# Mutational analysis of a minibinder against a DinB-like protein

The starting design was a helical minibinder of 94 residues that rested its first two helices against a largely helical surface of a DinB-like domain-containing protein from the Bacteroidota/Chlorobiota group.

Target sequence: MHNYETLIVLQSSHMVLNRNLKDISHPESLVTPAQGGNSINWILGHIIVSRDDIRELIGLDKLYGEDMKMYQRGAEAVSTDKLMDFSKLLEMFNTGQNLLVDKLKETDLRGDNEKYRMVTFLAFHEAYHAGQTGILRRIIGKEGAIR

Starting binder sequence: MSKVERRVLDEALKFDREFEEKFDELEDSDDEDLDDFLLVFGVVYLYFNQRIMDAMDDDDDDDDNDEELEELLEEFKSFMRDIRKILRKNFGIN

Structure prediction before any mutation:
Amino acid sequence: MHNYETLIVLQSSHMVLNRNLKDISHPESLVTPAQGGNSINWILGHIIVSRDDIRELIGLDKLYGEDMKMYQRGAEAVSTDKLMDFSKLLEMFNTGQNLLVDKLKETDLRGDNEKYRMVTFLAFHEAYHAGQTGILRRIIGKEGAIR
Amino acid sequence: MSKVERRVLDEALKFDREFEEKFDELEDSDDEDLDDFLLVFGVVYLYFNQRIMDAMDDDDDDDDNDEELEELLEEFKSFMRDIRKILRKNFGIN
Repeated sequence: MHNYETLIVLQSSHMVLNRNLKDISHPESLVTPAQGGNSINWILGHIIVSRDDIRELIGLDKLYGEDMKMYQRGAEAVSTDKLMDFSKLLEMFNTGQNLLVDKLKETDLRGDNEKYRMVTFLAFHEAYHAGQTGILRRIIGKEGAIR
Repeated sequence: MSKVERRVLDEALKFDREFEEKFDELEDSDDEDLDDFLLVFGVVYLYFNQRIMDAMDDDDDDDDNDEELEELLEEFKSFMRDIRKILRKNFGIN
């Protein structure tokens, strides 16, 4: 088995994301903190794009590619009606989990330091963003009186 | 939401914004050991946030819950100070 540390991180963030994002509606996913920052919708879409980058680095095809351009780092803001439905984002995130984990277990990145470092950084990047979702969930729950 | 809960959420949100500003520098570093360090930081950061969320979900003990949250926040602040120190001293990242 390869990439043991990276696998622990990616599986941990997958578990935490499913916990923190449970029962989040599409309108709730679009809420941003009053001080500014990312919405849950953007965070999950961005994680999906980042996982596509990991797929390419380890020899898999990207699952979503061009369809997710609005979620890339540095992408121009789009109107909220052009963002993806949140339940679909969750489905996409979960559909890609098992193949990614299985491929990483089999992929030896020793001897390709550039790929090793990029995959490692993207696992950190995902864990950091996944950590943000807990805070945002509480903020949305406080703002759940919006109806 | 209690005053303590609001303060804890506000502090955690500051941590989130702080490191988002550093992503380009972290990604561009030439230091081969940095990414392995970041993996450890990322998972510990993730679980600190979850410990805080778990403590907030305990809904019956306002005073005991506030005390637990204060202790968790101080642990989190201490952890973040250690991370900043390591980044600065070992990796040259401010």

All structures and binding outcomes described here were predicted computationally, and none was measured.

Binder F19, F23, L38, F41 and Y45 covered an aromatic patch formed by target F121, F124 and Y128. Around it, acidic binder residues paired with target arginines: D24 and E27 with R73, D35 with R117, D54 with R19, and D57 with R138. Each variant was built on and compared with the working design, the best up to that point, and its mutations were kept only where stated.

## D54Q/M56V

D54Q/M56V, in helix 2, made the modelled interaction much weaker. Binder D54 had formed a salt bridge with target R19, whereas the neutral glutamine found no lasting partner. V56 still lay against target R138, as the methionine had. The lost charge pair was a plausible cause, although the two mutations were not separated.

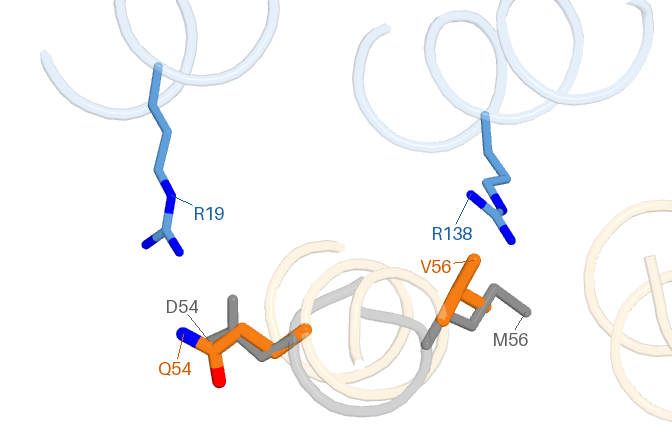
D54Q/M56V beside target R19 and R138, with old side chains in gray, new ones in orange and target residues in blue. Throughout, dashed lines are the polar contacts of just the one model drawn; some don't hold up in repeat predictions, and the text doesn't count them.

## D36E

D36E left predicted binding essentially unchanged. Both aspartate and glutamate at this helix 2 position hydrogen-bonded to target Y116, suggesting that the site had room for a longer side chain.

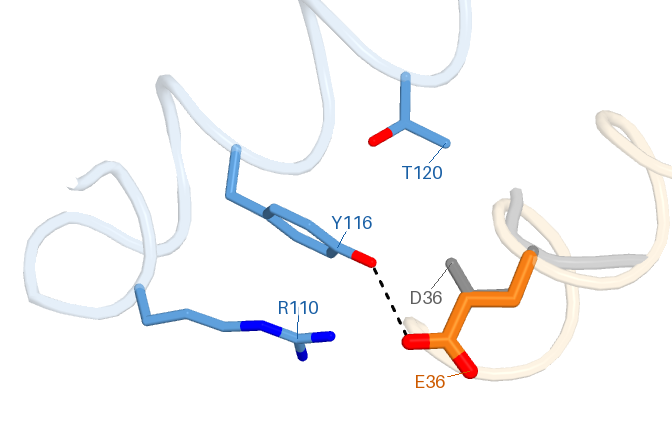
D36E with target R110, Y116 and T120.

## D35P/V43K

D35P/V43K was predicted to boost binding and became the working design. In helix 2, P35 gave up the aspartate's salt bridge to target R117 and nestled against target Y116, R117 and T120. V43 had only grazed the target, but the longer K43 reached target I8 and formed a salt bridge with target E5. Proline often suits the start of a helix, and lysine offers a nonpolar stem as well as a charge, so either mutation could have supplied the gain.

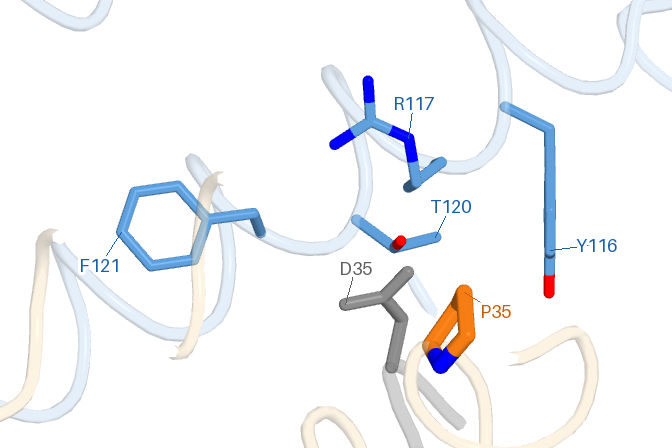
D35P among target Y116, R117, T120 and F121.

## R17T

The predicted effect of R17T, in helix 1, was neutral. The arginine had donated a hydrogen bond to the backbone of target Q35, while threonine merely brushed target Y128. Binder L13 gained contact with Q35, so the bond may have been either dispensable or compensated.

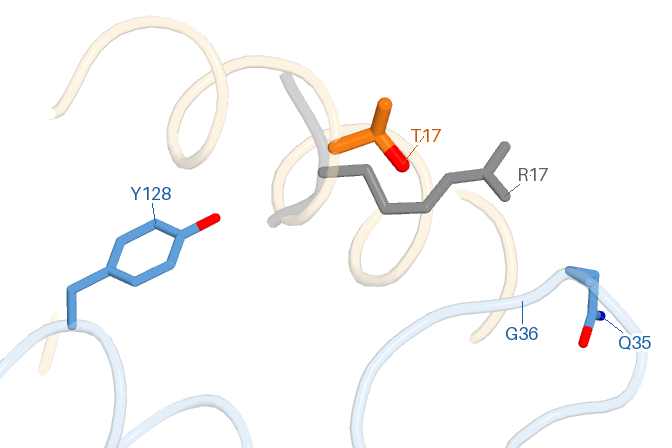
R17T near target Q35, G36 and Y128.

## E5W/E27L

The helix 1 variant E5W/E27L scored below the working design. Binder E5 had formed a salt bridge with target R138, and tryptophan instead leaned on target R138 and K142. L27 contacted target M118 and F121 but lacked the glutamate's salt bridge to target R73 and its backbone hydrogen bond with target R117. Added nonpolar contact apparently failed to replace these polar interactions, though neither mutation was tested alone.

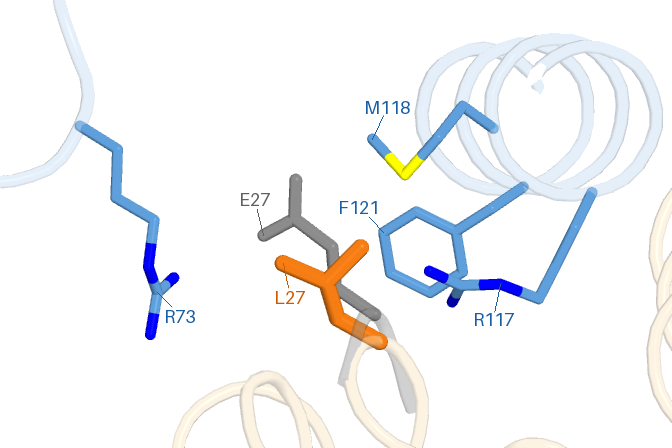
E27L with target R73, R117, M118 and F121.

## D57M

With D57M, the modelled interaction stayed about as strong. The helix 2 aspartate had paired with target R138, and methionine made no persistent contact. This particular salt bridge therefore appeared to contribute little.

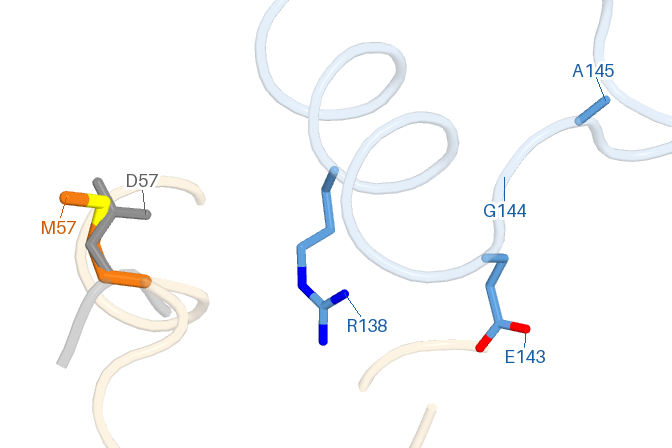
D57M alongside target R138, E143, G144 and A145.

## A12R/D28E

A12R/D28E scored level with the working design. In helix 1, R12 lay against target I135 as alanine had, and position 28 stayed at the fringe of target R117. Neither longer side chain found a new partner, consistent with the outcome.

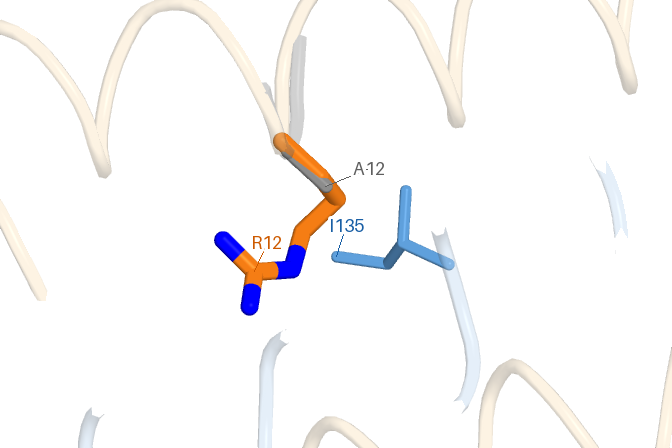
A12R next to target I135.

## Q50V/I83M

Q50V/I83M had no appreciable effect on predicted binding. Q50, in helix 2, had rested on target V16, whereas valine made only glancing contact with target V16 and R19. Position 83, in helix 3, did not engage the target before or after.

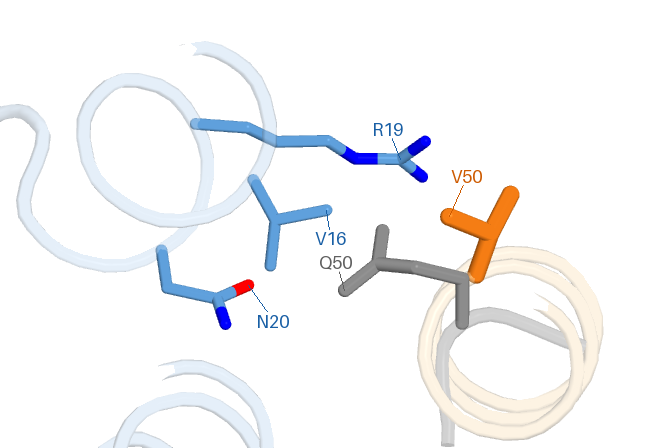
Q50V facing target V16, R19 and N20.

## Q50N

Q50N scored about the same as the working design. Like valine, the shorter asparagine loosened the contact with target V16. Similar results from a polar and a nonpolar replacement suggested that little depended on this contact.

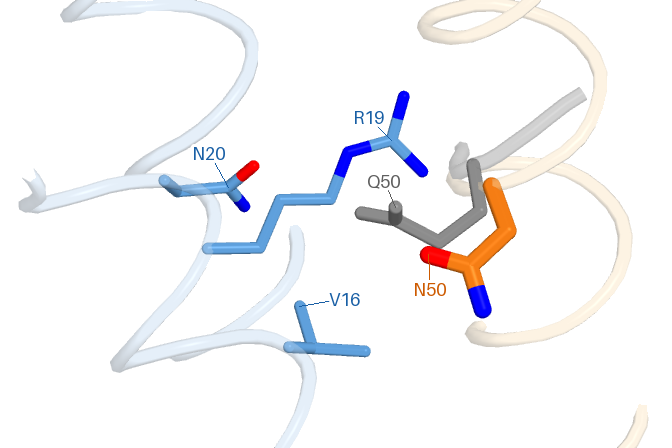
Q50N facing target V16, R19 and N20.

## L39D

L39D was predicted to diminish binding. The helix 2 leucine had fitted among target E5, T6, V9 and T120, and aspartate retained contact only with E5. The mutation probably cost nonpolar packing while also placing a negative charge beside an acidic target residue.

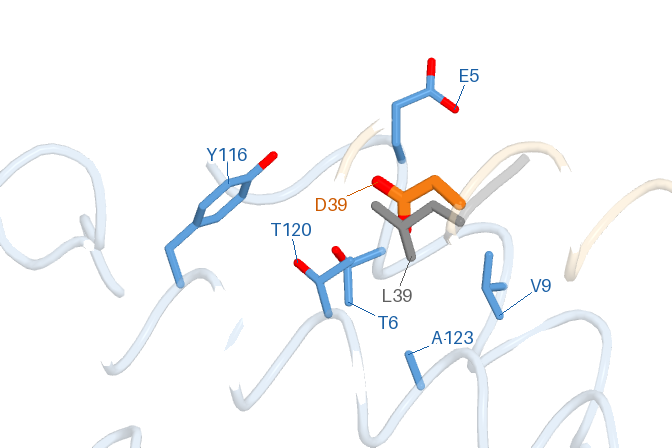
L39D among target E5, T6, V9, Y116, T120 and A123.

## D16V/E20T

Predicted binding held steady with D16V/E20T, in helix 1. V16 preserved the aspartate's contacts with target Y128 and Q132, including a backbone hydrogen bond with Y128. T20 lost the glutamate's hydrogen bond to target N38 and only skimmed Y128. Both mutations may have been harmless, or their effects may have cancelled.

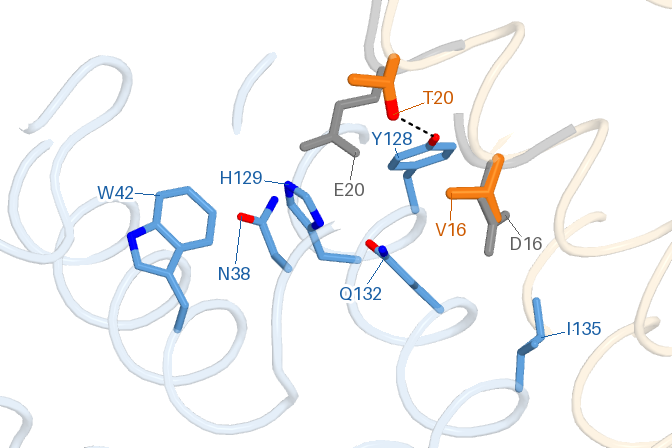
D16V/E20T with target N38, W42, Y128, H129, Q132 and I135.

## F15K/D36N

F15K/D36N made the modelled interaction neither clearly stronger nor weaker. In helix 1, F15 had shared a backbone hydrogen bond with target Y128, which K15 scarcely reached. N36 kept the hydrogen bond to target Y116, so that bond did not seem to require a charge. Elsewhere, binder D16 gained a hydrogen bond to target Q132, while binder E5 and E20 lost their links to target R138 and N38, respectively.

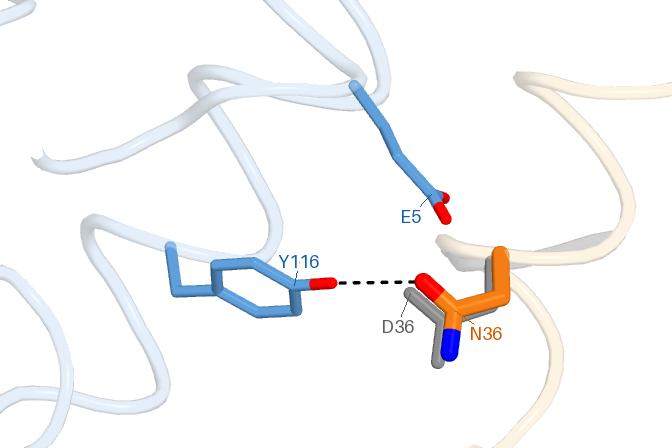
D36N near target E5 and Y116.

## K43R

K43R scored on a par with the working design. Arginine stayed against target I8 but did not reproduce the lysine's salt bridge with target E5. This argued against that charge pair being the sole source of the earlier gain from D35P/V43K.

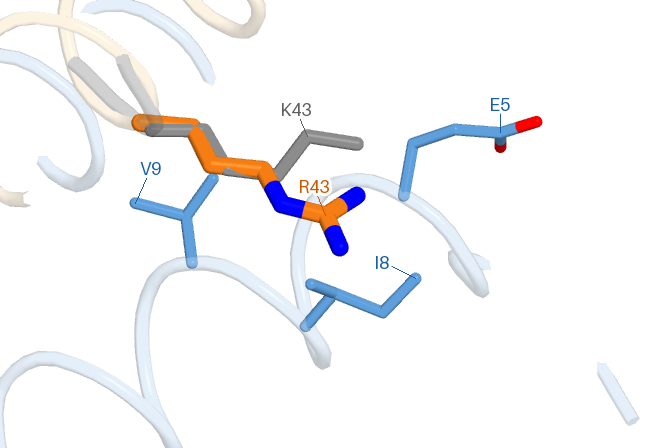
K43R beside target E5, I8 and V9.

## D16L

The predicted effect of D16L was positive, and the mutation joined the working design. Leucine kept the aspartate's contacts with target Y128 and Q132 and extended to target I135. Binder L38 and Y45 also gained contacts with target F121 and A127, respectively, although binder E20 lost its hydrogen bond to target N38. Valine, tested alongside E20T, had not engaged I135, so reach probably mattered in addition to nonpolar character.

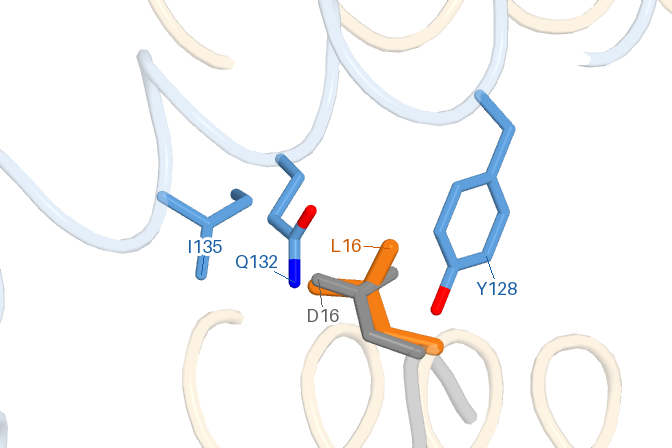
D16L with target Y128, Q132 and I135.

## G42A

G42A made little difference to predicted binding. The helix 2 glycine had been in marginal contact with target F124 and A127, and the added methyl group met target V9 and F124. There was evidently room for alanine, but the new contacts brought no net benefit.

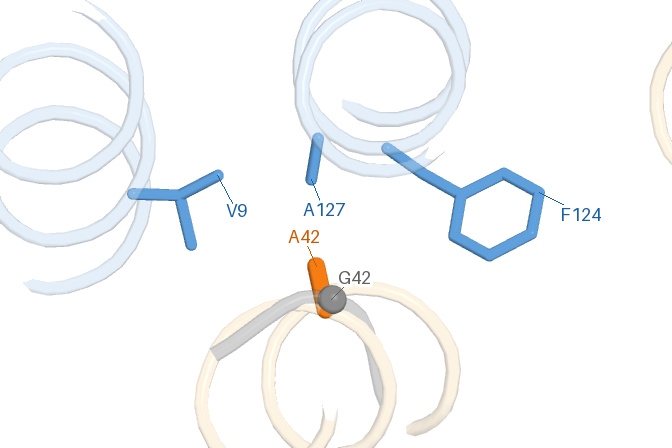
G42A among target V9, F124 and A127.

## M56Y

The modelled interaction became weaker with M56Y. Tyrosine lay against target R138 as methionine had, but binder M53 and D57 both lost their hold on that arginine. The rigid ring may have disturbed the local fit. However, each loss had occurred separately without penalty, in G42A and D57M, so the contacts did not fully explain the result.

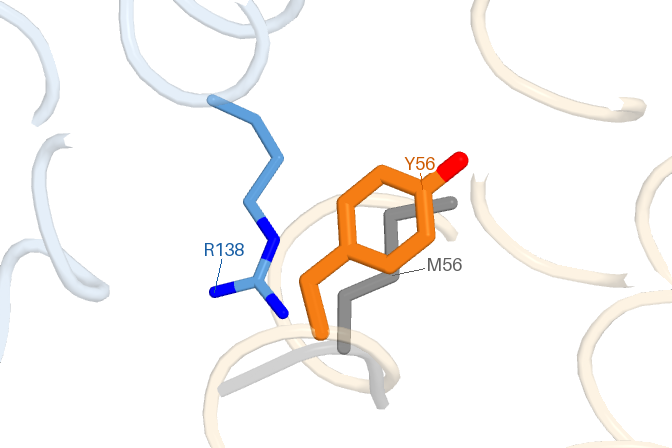
M56Y next to target R138.

## N65K

N65K was predicted to leave binding much as it was. Neither asparagine nor lysine at this helix 3 position made a stable contact with the target. Binder F19 and Y45 lost contact with target Y128, and binder Q50 with target V16, at no evident cost.

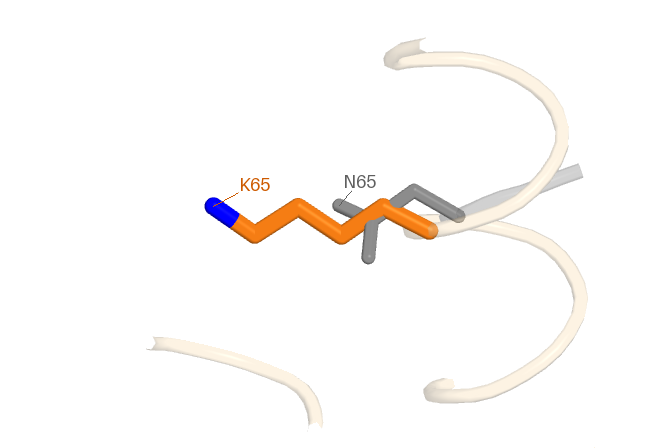
N65K, with no target residue close enough to be drawn.

## The design carrying D16L/D35P/V43K

The best design overall carried D16L/D35P/V43K. It scored above the starting design, and its interface was predicted with confidence.

Final binder sequence: MSKVERRVLDEALKFLREFEEKFDELEDSDDEDLPDFLLVFGKVYLYFNQRIMDAMDDDDDDDDNDEELEELLEEFKSFMRDIRKILRKNFGIN

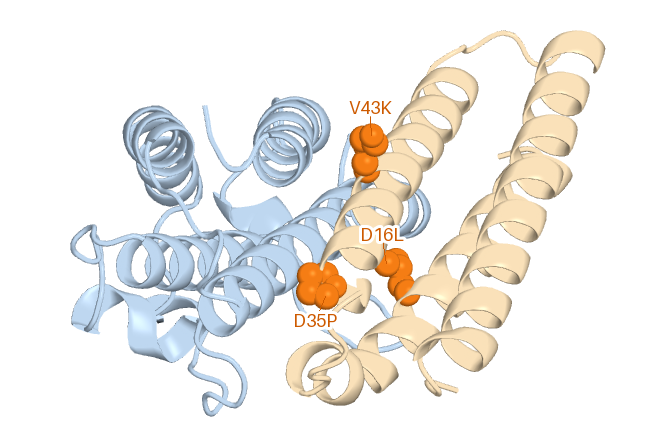
The final complex, with the target in pale blue, the binder in pale orange and the side chains of D16L/D35P/V43K as orange spheres.

Overall, the predictions favored a nonpolar binder face bordered by selected charges. Binder F19, F23, L26, L38, F41 and Y45 covered the target's aromatic patch, although their importance was inferred from contacts alone. Single mutations supported leucine at binder position 16, where it reached target I135, and at position 39, between target T6 and T120. Proline at 35 and lysine at 43 were favored as a pair, with arginine serving about equally at 43. Acidic side chains appeared preferable at binder 54, facing target R19, and at 27, facing target R73, though both inferences rested on double mutants.

The mutations to avoid, by these predictions, were aspartate at binder 39, tyrosine in place of methionine at 56, and the paired changes that removed the acids at 27 or 54. Binder positions 17, 36, 42, 50, 57 and 65 tolerated the replacements tried, and several hydrogen bonds and salt bridges could be given up with little predicted cost.